A phenylalanine on one of the target's helices offered a broad, nonpolar surface to the starting binder, an 83-residue miniprotein. The target was a DUF6266 family protein from Butyricimonas, or possibly one domain of it. Every structure here, and every verdict on whether an edit helped binding, came from computation rather than experiment.

Target: MADAKMNLCKSISGQVGPNLFSKKPNGGVTVKSMPAWNGSLKEDVMRQDACFGALGRLASPMKRVLRVSCPPDNKGVKCNAKFLKINKSDIVTATRRYPEREFNPKAKPEEVFETVVDFSHLLVSYGRLLKGKVTVTLDRAARKLQFNQEANVVDGADCYADDKAYAVVFDTTNEYCLLVTLRERGESGSTSTALDEEYDLDNLAIYTFMTTRSGKQTSTSQYLTPGEE

Starting binder: GERYVSLLVTDLETGEIVPVDNLLIAYEAGDESPAEFLLKLLKKLFGVEPEVESEDDDEYLEFRLRRNGKLYQVNALIFEVEQ

Predicted starting complex, target first:
């Protein structure tokens, strides 16, 4: 007996885990591939899908940071969902891995496209809390980052002297990620962190963000360009 | 008009935050909202009633569902391409 409700869509494509669905649509009939389009429109659909998938996978190397920078809300929404929501796929570019080959609509998006994230526009946190005043310098010989922080309690702004400041150091080559605890908002000073030999100092993406003491509210993150010394 | 959904499914019981599946769905837009469409589709695919977790963005929807004691998170990006 055909299930009329399974005709809700034109196609579903992708890899399905063996235990994910209750049963295959239409009594075990394989779901049809994407409708064929004449020209680039179908390729553009897969390109967008590849971008969203790439952003989703980026949450894994950043998970220690995202648990702090994207705190769960009262409904328990997980940090990766918040990360996806604040970035979507707008910051990801996808290009053909093998431009000489014909587009294969049955291939996986990651097999067809290479994706590149624009880390200068990536947000690791989003919120109304007043942004901190943080700068950073990189000492290549010592393999150290020094974060310099100005106290910035502002009357009438959404901030408190005991707000927590953090920095994020992400190696975009090797996908190592470090969360650095800085000073409270009410304090001026510096905080240094050493980077292991395995970090690629030429490809660091560095951010700062604030949380309230409780960790429930955050500022929108800021991308930091390190000064050299 | 034809719409597309890029759908990421994460198995929350494993402690992983990397999606276990990435599905691409093509459908014909009608009078129903993307949320109404996806609720029906996800209920059919999973055999359970999903819960909407995010309501404030018509292009990005989040669902949670429990099946066979396992908890899943579904993140959906709805888009159209220029014809």
């Amino acid at each position: 007996m055909a299930d009329a409700k399974m005709n809700l869509c034109k196609s579903i494509s992708g890899q399905v885990g063996p235990n994910l669905f209750s049963k295959k649509p239409n009594g075990g009939v394989t779901v049809k591939s994407m409708p064929a389009w004449n020209g680039s429109l179908k390729e553009d659909v897969m390109r967008q899908d590849a971008c969203f998938g790439a952003l989703g996978r980026l949450a894994s190397p950043m998970k220690r940071v995202l648990r702090v920078s994207c705190p769960p809300d009262n409904k328990g929404v997980k940090c990766n969902a918040k990360f996806l929501k604040i970035n979507k796929s707008d910051i990801v570019t996808a290009t053909r891995r093998y431009p000489e080959r014909e587009f294969n609509p049955k291939a996986k998006p990651e097999e067809v496209f290479e994706t590149v994230v624009d880390f200068s526009h990536l947000l690791v946190s989003y919120g109304r809390l007043l942004k901190g005043k943080v700068t950073v310098t990189l000492d290549r010989a010592a393999r150290k980052l020094q974060f310099n922080q100005e106290a910035n309690v502002v009357d009438g702004a959404d901030c408190y002297a005991d707000d927590k400041a953090y920095a994020v150091v992400f190696d975009t080559t090797n996908e190592y990620c470090l969360l650095v605890t800085l000073r409270e908002r009410g304090e001026s000073g510096s905080t240094s962190t050493a980077l292991d030999e395995e970090y690629d100092l030429d490809n660091l993406a560095i951010y700062t963000f604030m949380t309230t003491r409780s960790g429930k509210q955050t500022s929108t993150s800021q991308y930091l360009t390190p000064g050299e010394e | 008009g034809e719409r597309y959904v890029s759908l990421l499914v994460t198995d929350l019981e494993t402690g992983e935050i990397v999606p276990v599946d990435n599905l691409l769905i093509a459908y014909e837009a009608g009078d129903e909202s993307p949320a109404e469409f996806l609720l029906k589709l996800l209920k059919k695919l999973f055999g359970v009633e999903p819960e909407v977790e995010s309501e404030d963005d018509d292009e990005y929807l989040e669902f949670r569902l429990r099946r066979n004691g396992k908890l899943y998170q579904v993140n959906a990006l709805i888009f159209e391409v220029e014809q």

That phenylalanine, target Phe52, lay against binder Leu8, Tyr60 and Leu77, each from a different strand. Nearby, binder Asp56 and Asp57 formed salt bridges with target Lys85 and Lys88. Each design was made from the best one so far, called the reference, and compared with it. All edits were to the binder.

## Design 1: Gly15 and Tyr60

With Gly15→Glu + Tyr60→Phe, predicted binding went up. In strand 2, Gly15 had only grazed target Arg67, whereas Glu15 made a backbone hydrogen bond to target Lys63. In strand 4, Phe60 gave up the tyrosine's hydrogen bond to target Ala81, but kept its contacts with Phe52, Leu84 and Lys85 and added Lys88. The hydroxyl thus seemed dispensable on this largely nonpolar patch. The binder shifted, and both edits were carried forward.

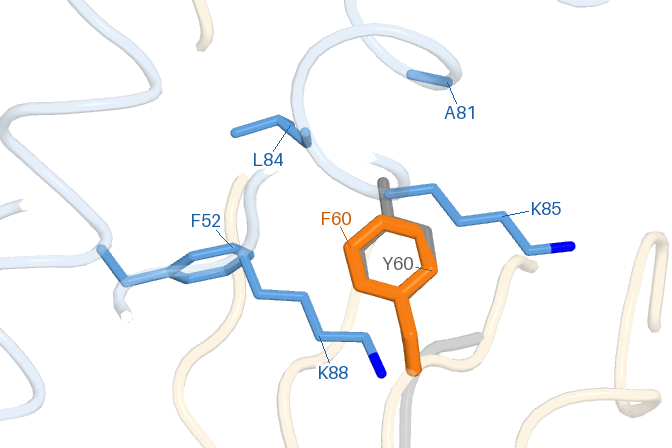
Tyr60→Phe beside target Phe52, Ala81, Leu84, Lys85 and Lys88, with the old side chain gray, the new one orange and target residues blue. In every panel, a dashed line is a polar contact in that particular model; only those that persist from model to model count as bonds in the text.

## Design 2: Ile17, Glu53 and Asn75

The Ile17→Gln + Glu53→Leu + Asn75→Ala variant had a tighter modelled grip than the reference. Leu53, in strand 3, kept a backbone hydrogen bond to target Lys75 and added a nonpolar contact with Val77. The other edits reduced contact: Gln17 lost the isoleucine's hold on target Ala59, Lys63, Cys79 and Asn80, and Ala75 only brushed target Phe52 and Leu84. However, binder Glu15 and Glu16 gained salt bridges to target Arg67 and Lys63, which may have compensated. This became the reference.

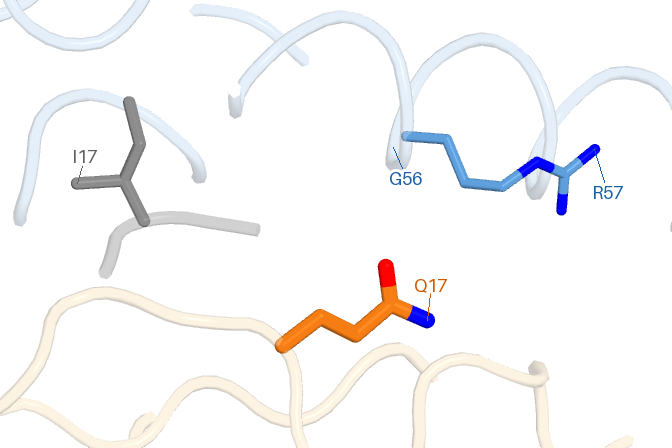
Ile17→Gln near target Gly56 and Arg57, with the old binder laid onto the new pose.

## Design 3: Tyr4 and Leu23

Tyr4→Asp + Leu23→Trp amounted to a large loss in predicted binding. Asp4, in strand 1, still touched target Val45, but now set a charge against a hydrocarbon side chain, probably at a cost in hydration. Loop residue Trp23 kept target Val16 and exchanged Gly14 for Leu20 and Phe21, while binder Leu45 lost target Ile12. Either edit could have been responsible, and neither was kept.

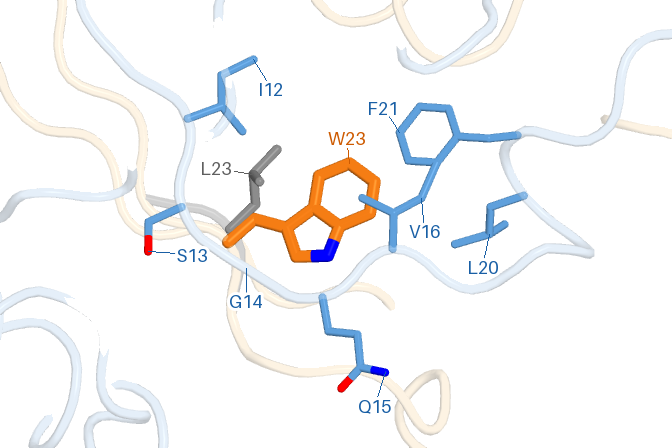
Leu23→Trp beside target residues Ile12 to Val16, Leu20 and Phe21.

## Design 4: Thr10, Ile25 and Leu45

Thr10→Val + Ile25→Glu + Leu45→Thr was expected to weaken the complex. Valine, having no hydroxyl, lost the hydrogen bond from Thr10 to target Asn80. Ile25 in a loop and Leu45 in the helix had both rested against target Ile12, and their polar replacements found no lasting partner. The pose shifted, and binder Glu2 lost its salt bridge to target Lys10. These losses plausibly added up, and the reference stood.

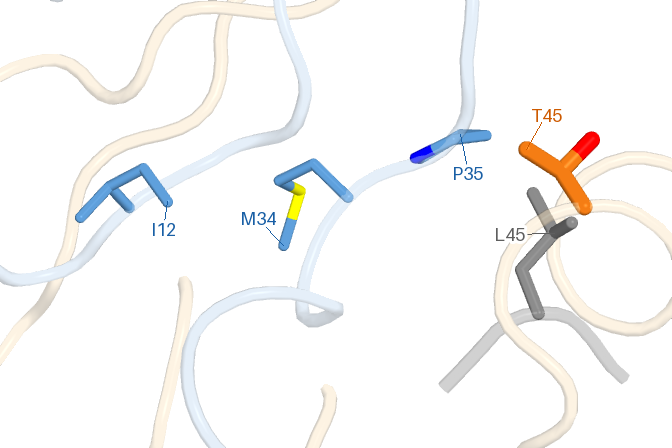
Leu45→Thr with target Ile12, Met34 and Pro35.

## Design 5: Glu2, Thr10 and Pro50

The Glu2→Arg + Thr10→Ile + Pro50→Ala variant was predicted to bind better. Arg2 traded the salt bridge to target Lys10 for contact with Met34. Ile10 lay against target Asn80 instead of hydrogen bonding to it, and loop position 50 had no steady partner either way. As the binder moved, its Tyr4 reached target Leu41 and its Glu15 made a backbone hydrogen bond to Asn80. Evidently neither lost polar interaction was essential. All three edits were retained.

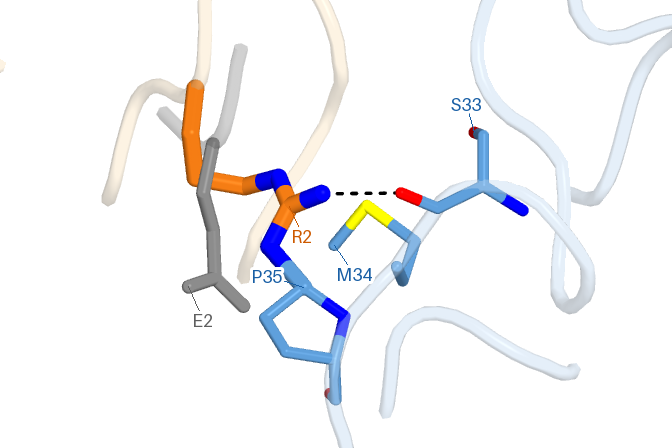
Glu2→Arg near target Ser33, Met34 and Pro35, with the old binder laid onto the new pose.

## Design 6: Phe37, Glu62 and Leu77

When Phe37→Ser + Glu62→Lys + Leu77→Met was introduced, predicted binding declined sharply. The model could not place the binder reliably, so only the old contacts were informative: Phe37 with target Phe21, Glu62 with Ala81, and Leu77 with Phe52 and Lys88. Serine removed an aromatic ring from the binder's helix, methionine was more flexible than leucine, and the new lysine might have been repelled by this lysine-rich part of the target. The variant was discarded.

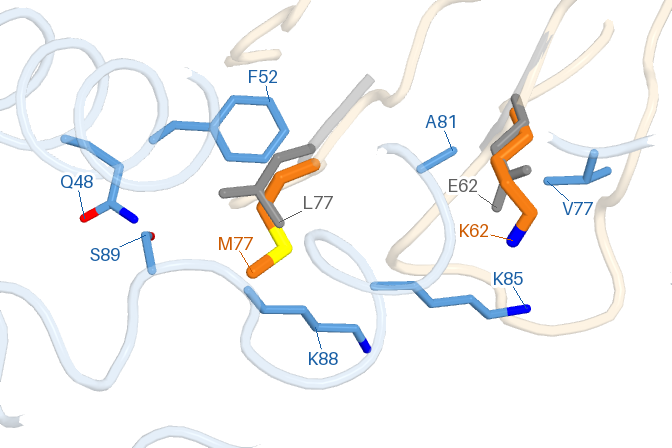
Leu77→Met and Glu62→Lys laid onto the earlier design's pose, near target Phe52, Val77, Ala81, Lys85 and Lys88.

## Design 7: Val18, Phe37 and Lys40

Computed binding went down with Val18→Ile + Phe37→Asp + Lys40→Glu. Loop residue 18 moved from target Leu8 to Cys9. Helix residues Phe37 and Lys40 had both leaned on target Phe21, and neither acidic replacement did so. Asp37 formed a salt bridge to target Lys23, but this apparently did not offset the changes in the shifted complex. The reference was unchanged.

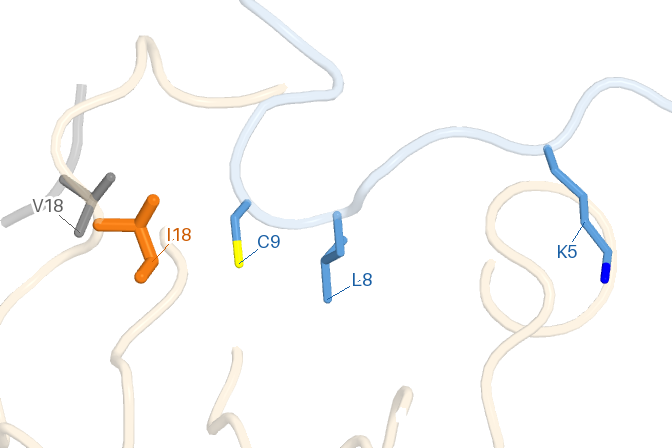
Val18→Ile beside target Lys5, Leu8 and Cys9.

## Design 8: Lys40

The Lys40→Tyr variant's predicted grip was far looser. The lysine had lain against target Phe21, whereas the tyrosine met Ala4 and Leu8. The pose changed, and binder Arg2, Tyr4 and Val9 lost target Met34, Leu41 and Leu8, respectively. Here a single edit was responsible. Since Glu40 had also lost Phe21, lysine's long, flexible chain may have suited this spot better than a short acid or a rigid ring. Lys40 stayed.

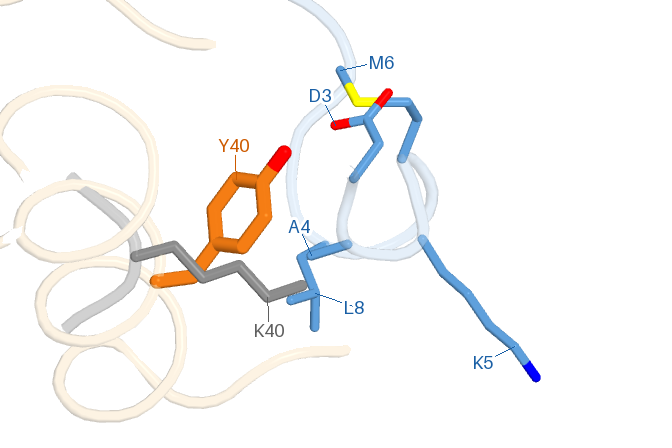
Lys40→Tyr near target Ala4, Met6 and Leu8, with the old binder laid onto the new pose.

## Design 9: Arg2, Leu12 and Tyr27

Arg2→His + Leu12→Phe + Tyr27→Lys counted as a loss for modelled binding. His2 kept target Met34 and added Pro35, Phe12 met target Lys78 as leucine had, and Lys27 lost only a faint contact with Met34. These local changes explained little. The shift in pose may have mattered more, since it took binder Tyr4 away from target Trp37 and Leu41. The edits were dropped.

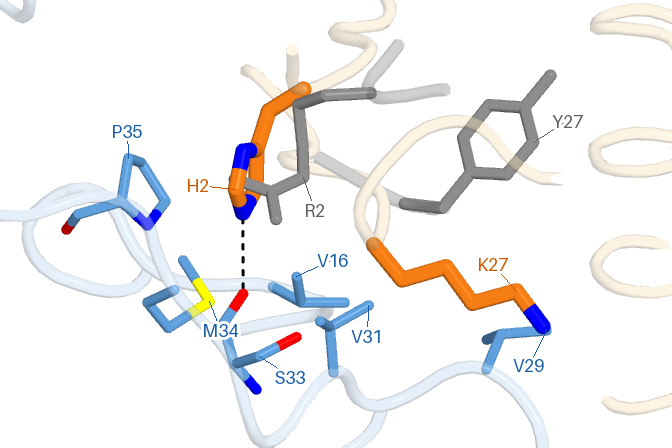
Arg2→His and Tyr27→Lys with target Val16, Val29, Val31, Ser33, Met34 and Pro35.

## Design 10: Leu8 and Arg67

Leu8→Met + Arg67→Tyr was predicted to make the complex less stable. Met8, in strand 1, kept target Phe52 and Leu84 and extended to Gly56. Tyr67, in strand 4, replaced glancing contacts with a hydrogen bond to the backbone of target Pro18 and packing against Pro18 and Phe21. Both residues touched more, but the binder moved and its Arg2 and Tyr4 lost contacts, so the additions may have compromised the overall fit. Neither was adopted.

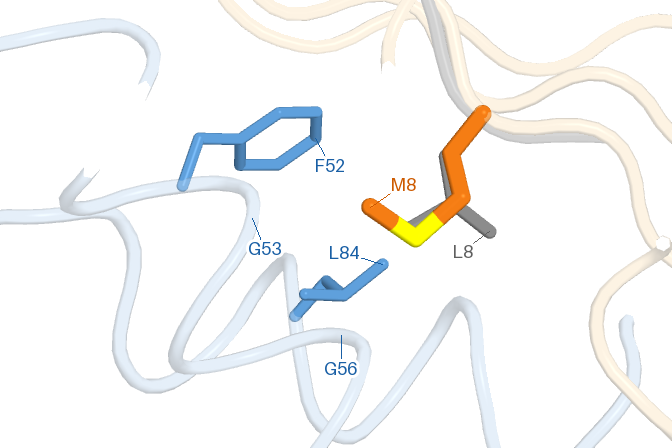
Leu8→Met near target Phe52, Gly53, Gly56 and Leu84, with the old binder laid onto the new pose.

## Design 11: Leu7, Glu16 and Glu32

The Leu7→Phe + Glu16→Gln + Glu32→Phe variant bound far worse in the prediction. Position 7 only skimmed target Phe52 with either side chain. Neutral Gln16 lost the glutamate's salt bridge to target Lys63 and its hydrogen bond to Ser60. Loop residue Phe32 found target Met6, Asn7 and Leu8 as the pose shifted. The missing charge was a plausible cause, though it was not tested alone. The reference remained.

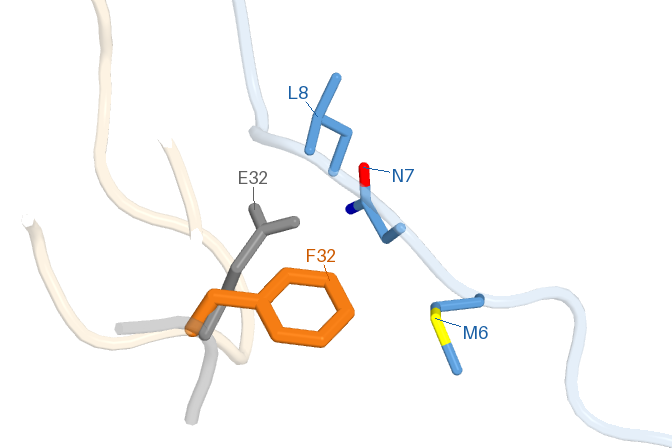
Glu32→Phe beside target Met6, Asn7 and Leu8.

## Design 12: Leu8

When Leu8→Val entered the reference, predicted binding improved. The shorter side chain still reached target Phe52 and Leu84. The binder resettled, bringing its Ser6 against target Asp49 and its Gln17 against Gly56, while its Phe37 left target Phe21. Valine favors strands, and its smaller size may have let the sheet sit more snugly, consistent with the longer Met8 appearing in a poorer design. Val8 was carried forward.

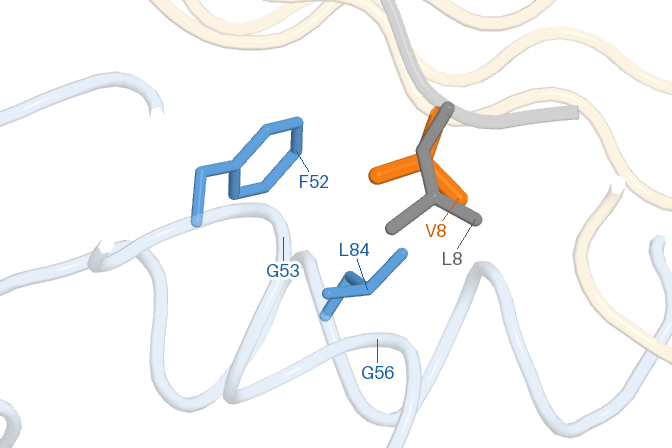
Leu8→Val beside target Phe52, Gly53, Gly56 and Leu84.

## Design 13: Tyr4, Leu24 and Glu62

With Tyr4→Phe + Leu24→Gly + Glu62→Val, computed binding rose. Phe4 kept target Val45 but lost Trp37 and Leu41, and Gly24 gave up most of the leucine's contact with Trp37, Lys42 and Val45. In strand 4, however, Val62 nestled against target Val77 and Ala81, which glutamate had only grazed. Binder Gln73 also engaged target Gly76 and Lys78. A better nonpolar match on this side may have outweighed the losses. This became the reference.

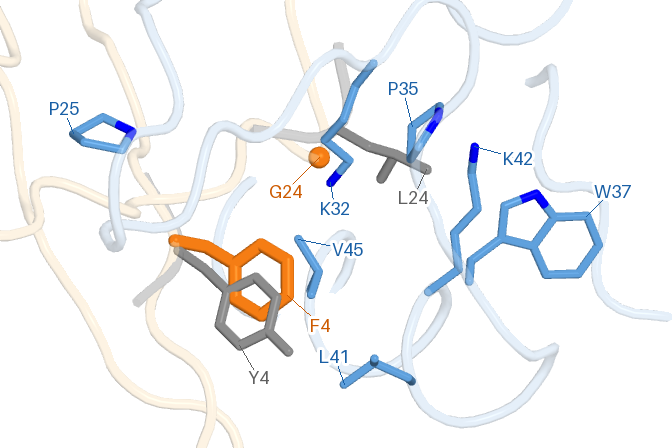
Leu24→Gly and Tyr4→Phe near target Trp37, Leu41, Lys42 and Val45.

## Design 14: Ile10, Pro19 and Tyr72

The Ile10→Tyr + Pro19→Ala + Tyr72→Phe variant held the target more loosely in the model. Tyr10 kept target Asn80 but lost Ala81, while positions 19 and 72 had no steady contacts before or after. Binder Glu15 gained a salt bridge to target Lys63 but lost its links to Lys78 and Asn80, and Glu16 lost its hydrogen bond to Ser60. The bulky ring may have unsettled this polar network. The edits were set aside.

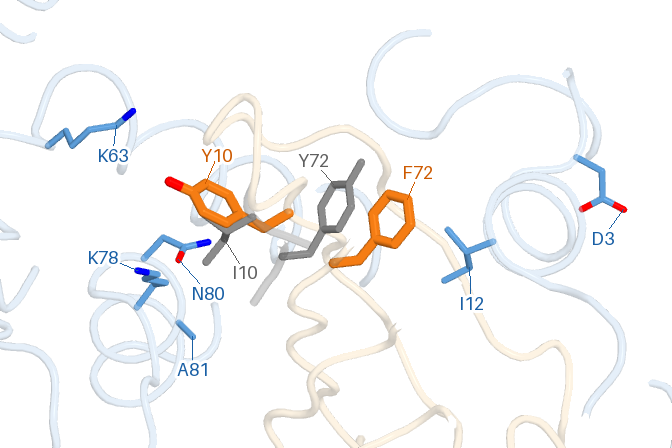
Ile10→Tyr and Tyr72→Phe with target Ile12, Lys63, Lys78, Asn80 and Ala81.

## Design 15: Ser54, Asp56 and Glu59

Ser54→Asp + Asp56→Glu + Glu59→Asp made little difference to predicted binding. Asp54, at strand 3, formed salt bridges to target Lys75 and Lys85, which serine had only brushed. In the adjoining loop, Glu56 added Lys75 to its existing partner Lys85, and Asp59 paired with target Lys88. Surface ion pairs compete with water, which may explain the lack of benefit. The reference was kept.

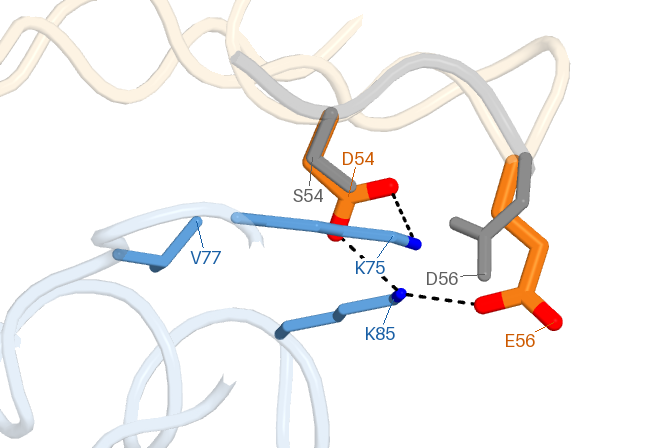
Ser54→Asp and Asp56→Glu beside target Lys75, Val77 and Lys85.

## Design 16: Ser54

Ser54→Asp alone was expected to leave the complex about as strong as before. Asp54 again paired with target Lys75 and Lys85, but binder Asp56 lost its own bridge to Lys85. The two acids appeared partly to compete for one partner. Ser54 remained.

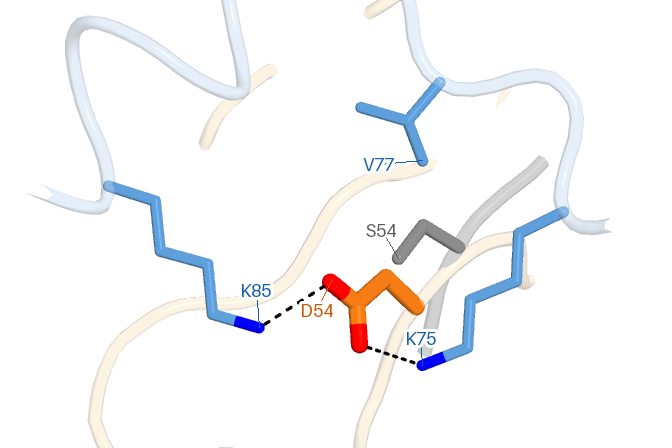
Ser54→Asp beside target Lys75, Val77 and Lys85.

## Design 17: Asp21, Gly24 and Gln73

The Asp21→Val + Gly24→Tyr + Gln73→Phe variant was predicted to bind far worse. In the loop, Val21 found target Gln15, and Tyr24 spread across target Ser13, Trp37, Val45, Met46 and Asp49, where glycine had made little contact. In strand 5, Phe73 stayed against target Val77 and Lys78 but lost the glutamine's hydrogen bonds to the backbone of Gly76 and Lys78. Binder Ile10, Leu12 and Glu15 also lost contacts, suggesting that the new packing came at the expense of the sheet's fit. The variant was not kept.

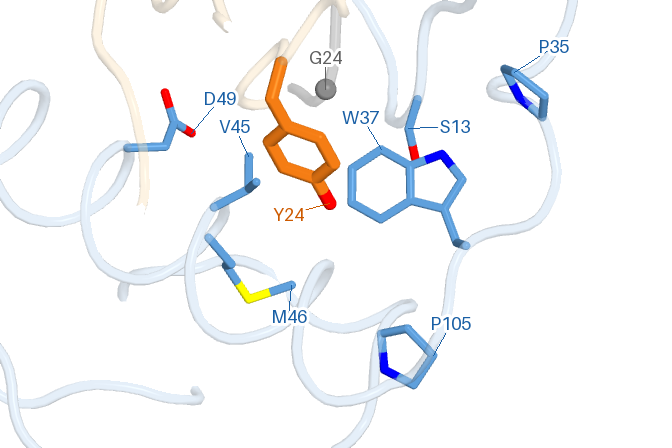
Gly24→Tyr beside target Ser13, Trp37, Val45, Met46 and Asp49.

## The resulting complex

Design 13 was the best overall, combining the edits of designs 1, 2, 5, 12 and 13. Its predicted binding was far better than that of the starting binder, and its interface was modelled with confidence.

Final binder: GRRFVSLVVIDLETEEQVPVDNLGIAYEAGDESPAEFLLKLLKKLFGVEAEVLSEDDDEFLVFRLRRNGKLYQVAALIFEVEQ

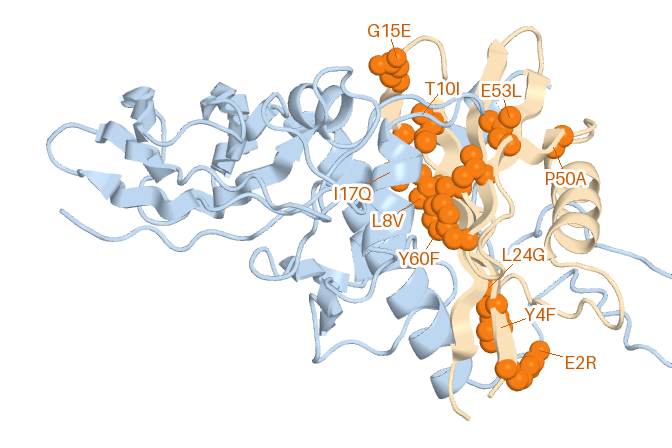
The whole final complex, with the target pale blue, the binder pale orange and side chains that differ from the start as orange spheres.

## What the target wants

The predictions favored a close-fitting nonpolar sheet. Binder Val8, Phe60 and Leu77 covered target Phe52, with Val8 and Phe60 also meeting Leu84. Binder Ile10 and Val62 covered target Ala81, while Phe4, Phe79 and Val81 gathered around target Val45. Valine at position 8 was the only improvement isolated as a single edit, so the other preferences were less certain.

Around this center, the models favored matched polar partners: glutamates at binder positions 15 and 16 for target Lys63, Arg67 and Lys78, and aspartates at 56 and 57 for target Lys85 and Lys88. Binder Ser6 hydrogen bonded to target Asp49, and Gln17 and Gln73 to the target backbone.

The predictions argued most directly against tyrosine at binder position 40. They also disfavored combinations that put a charge at 4, neutralized 16, or placed large rings at 10, 23, 24 or 73. Extra acid at 54 brought no computed benefit. New contacts seemed worthwhile only when the sheet stayed well seated against the target's helices.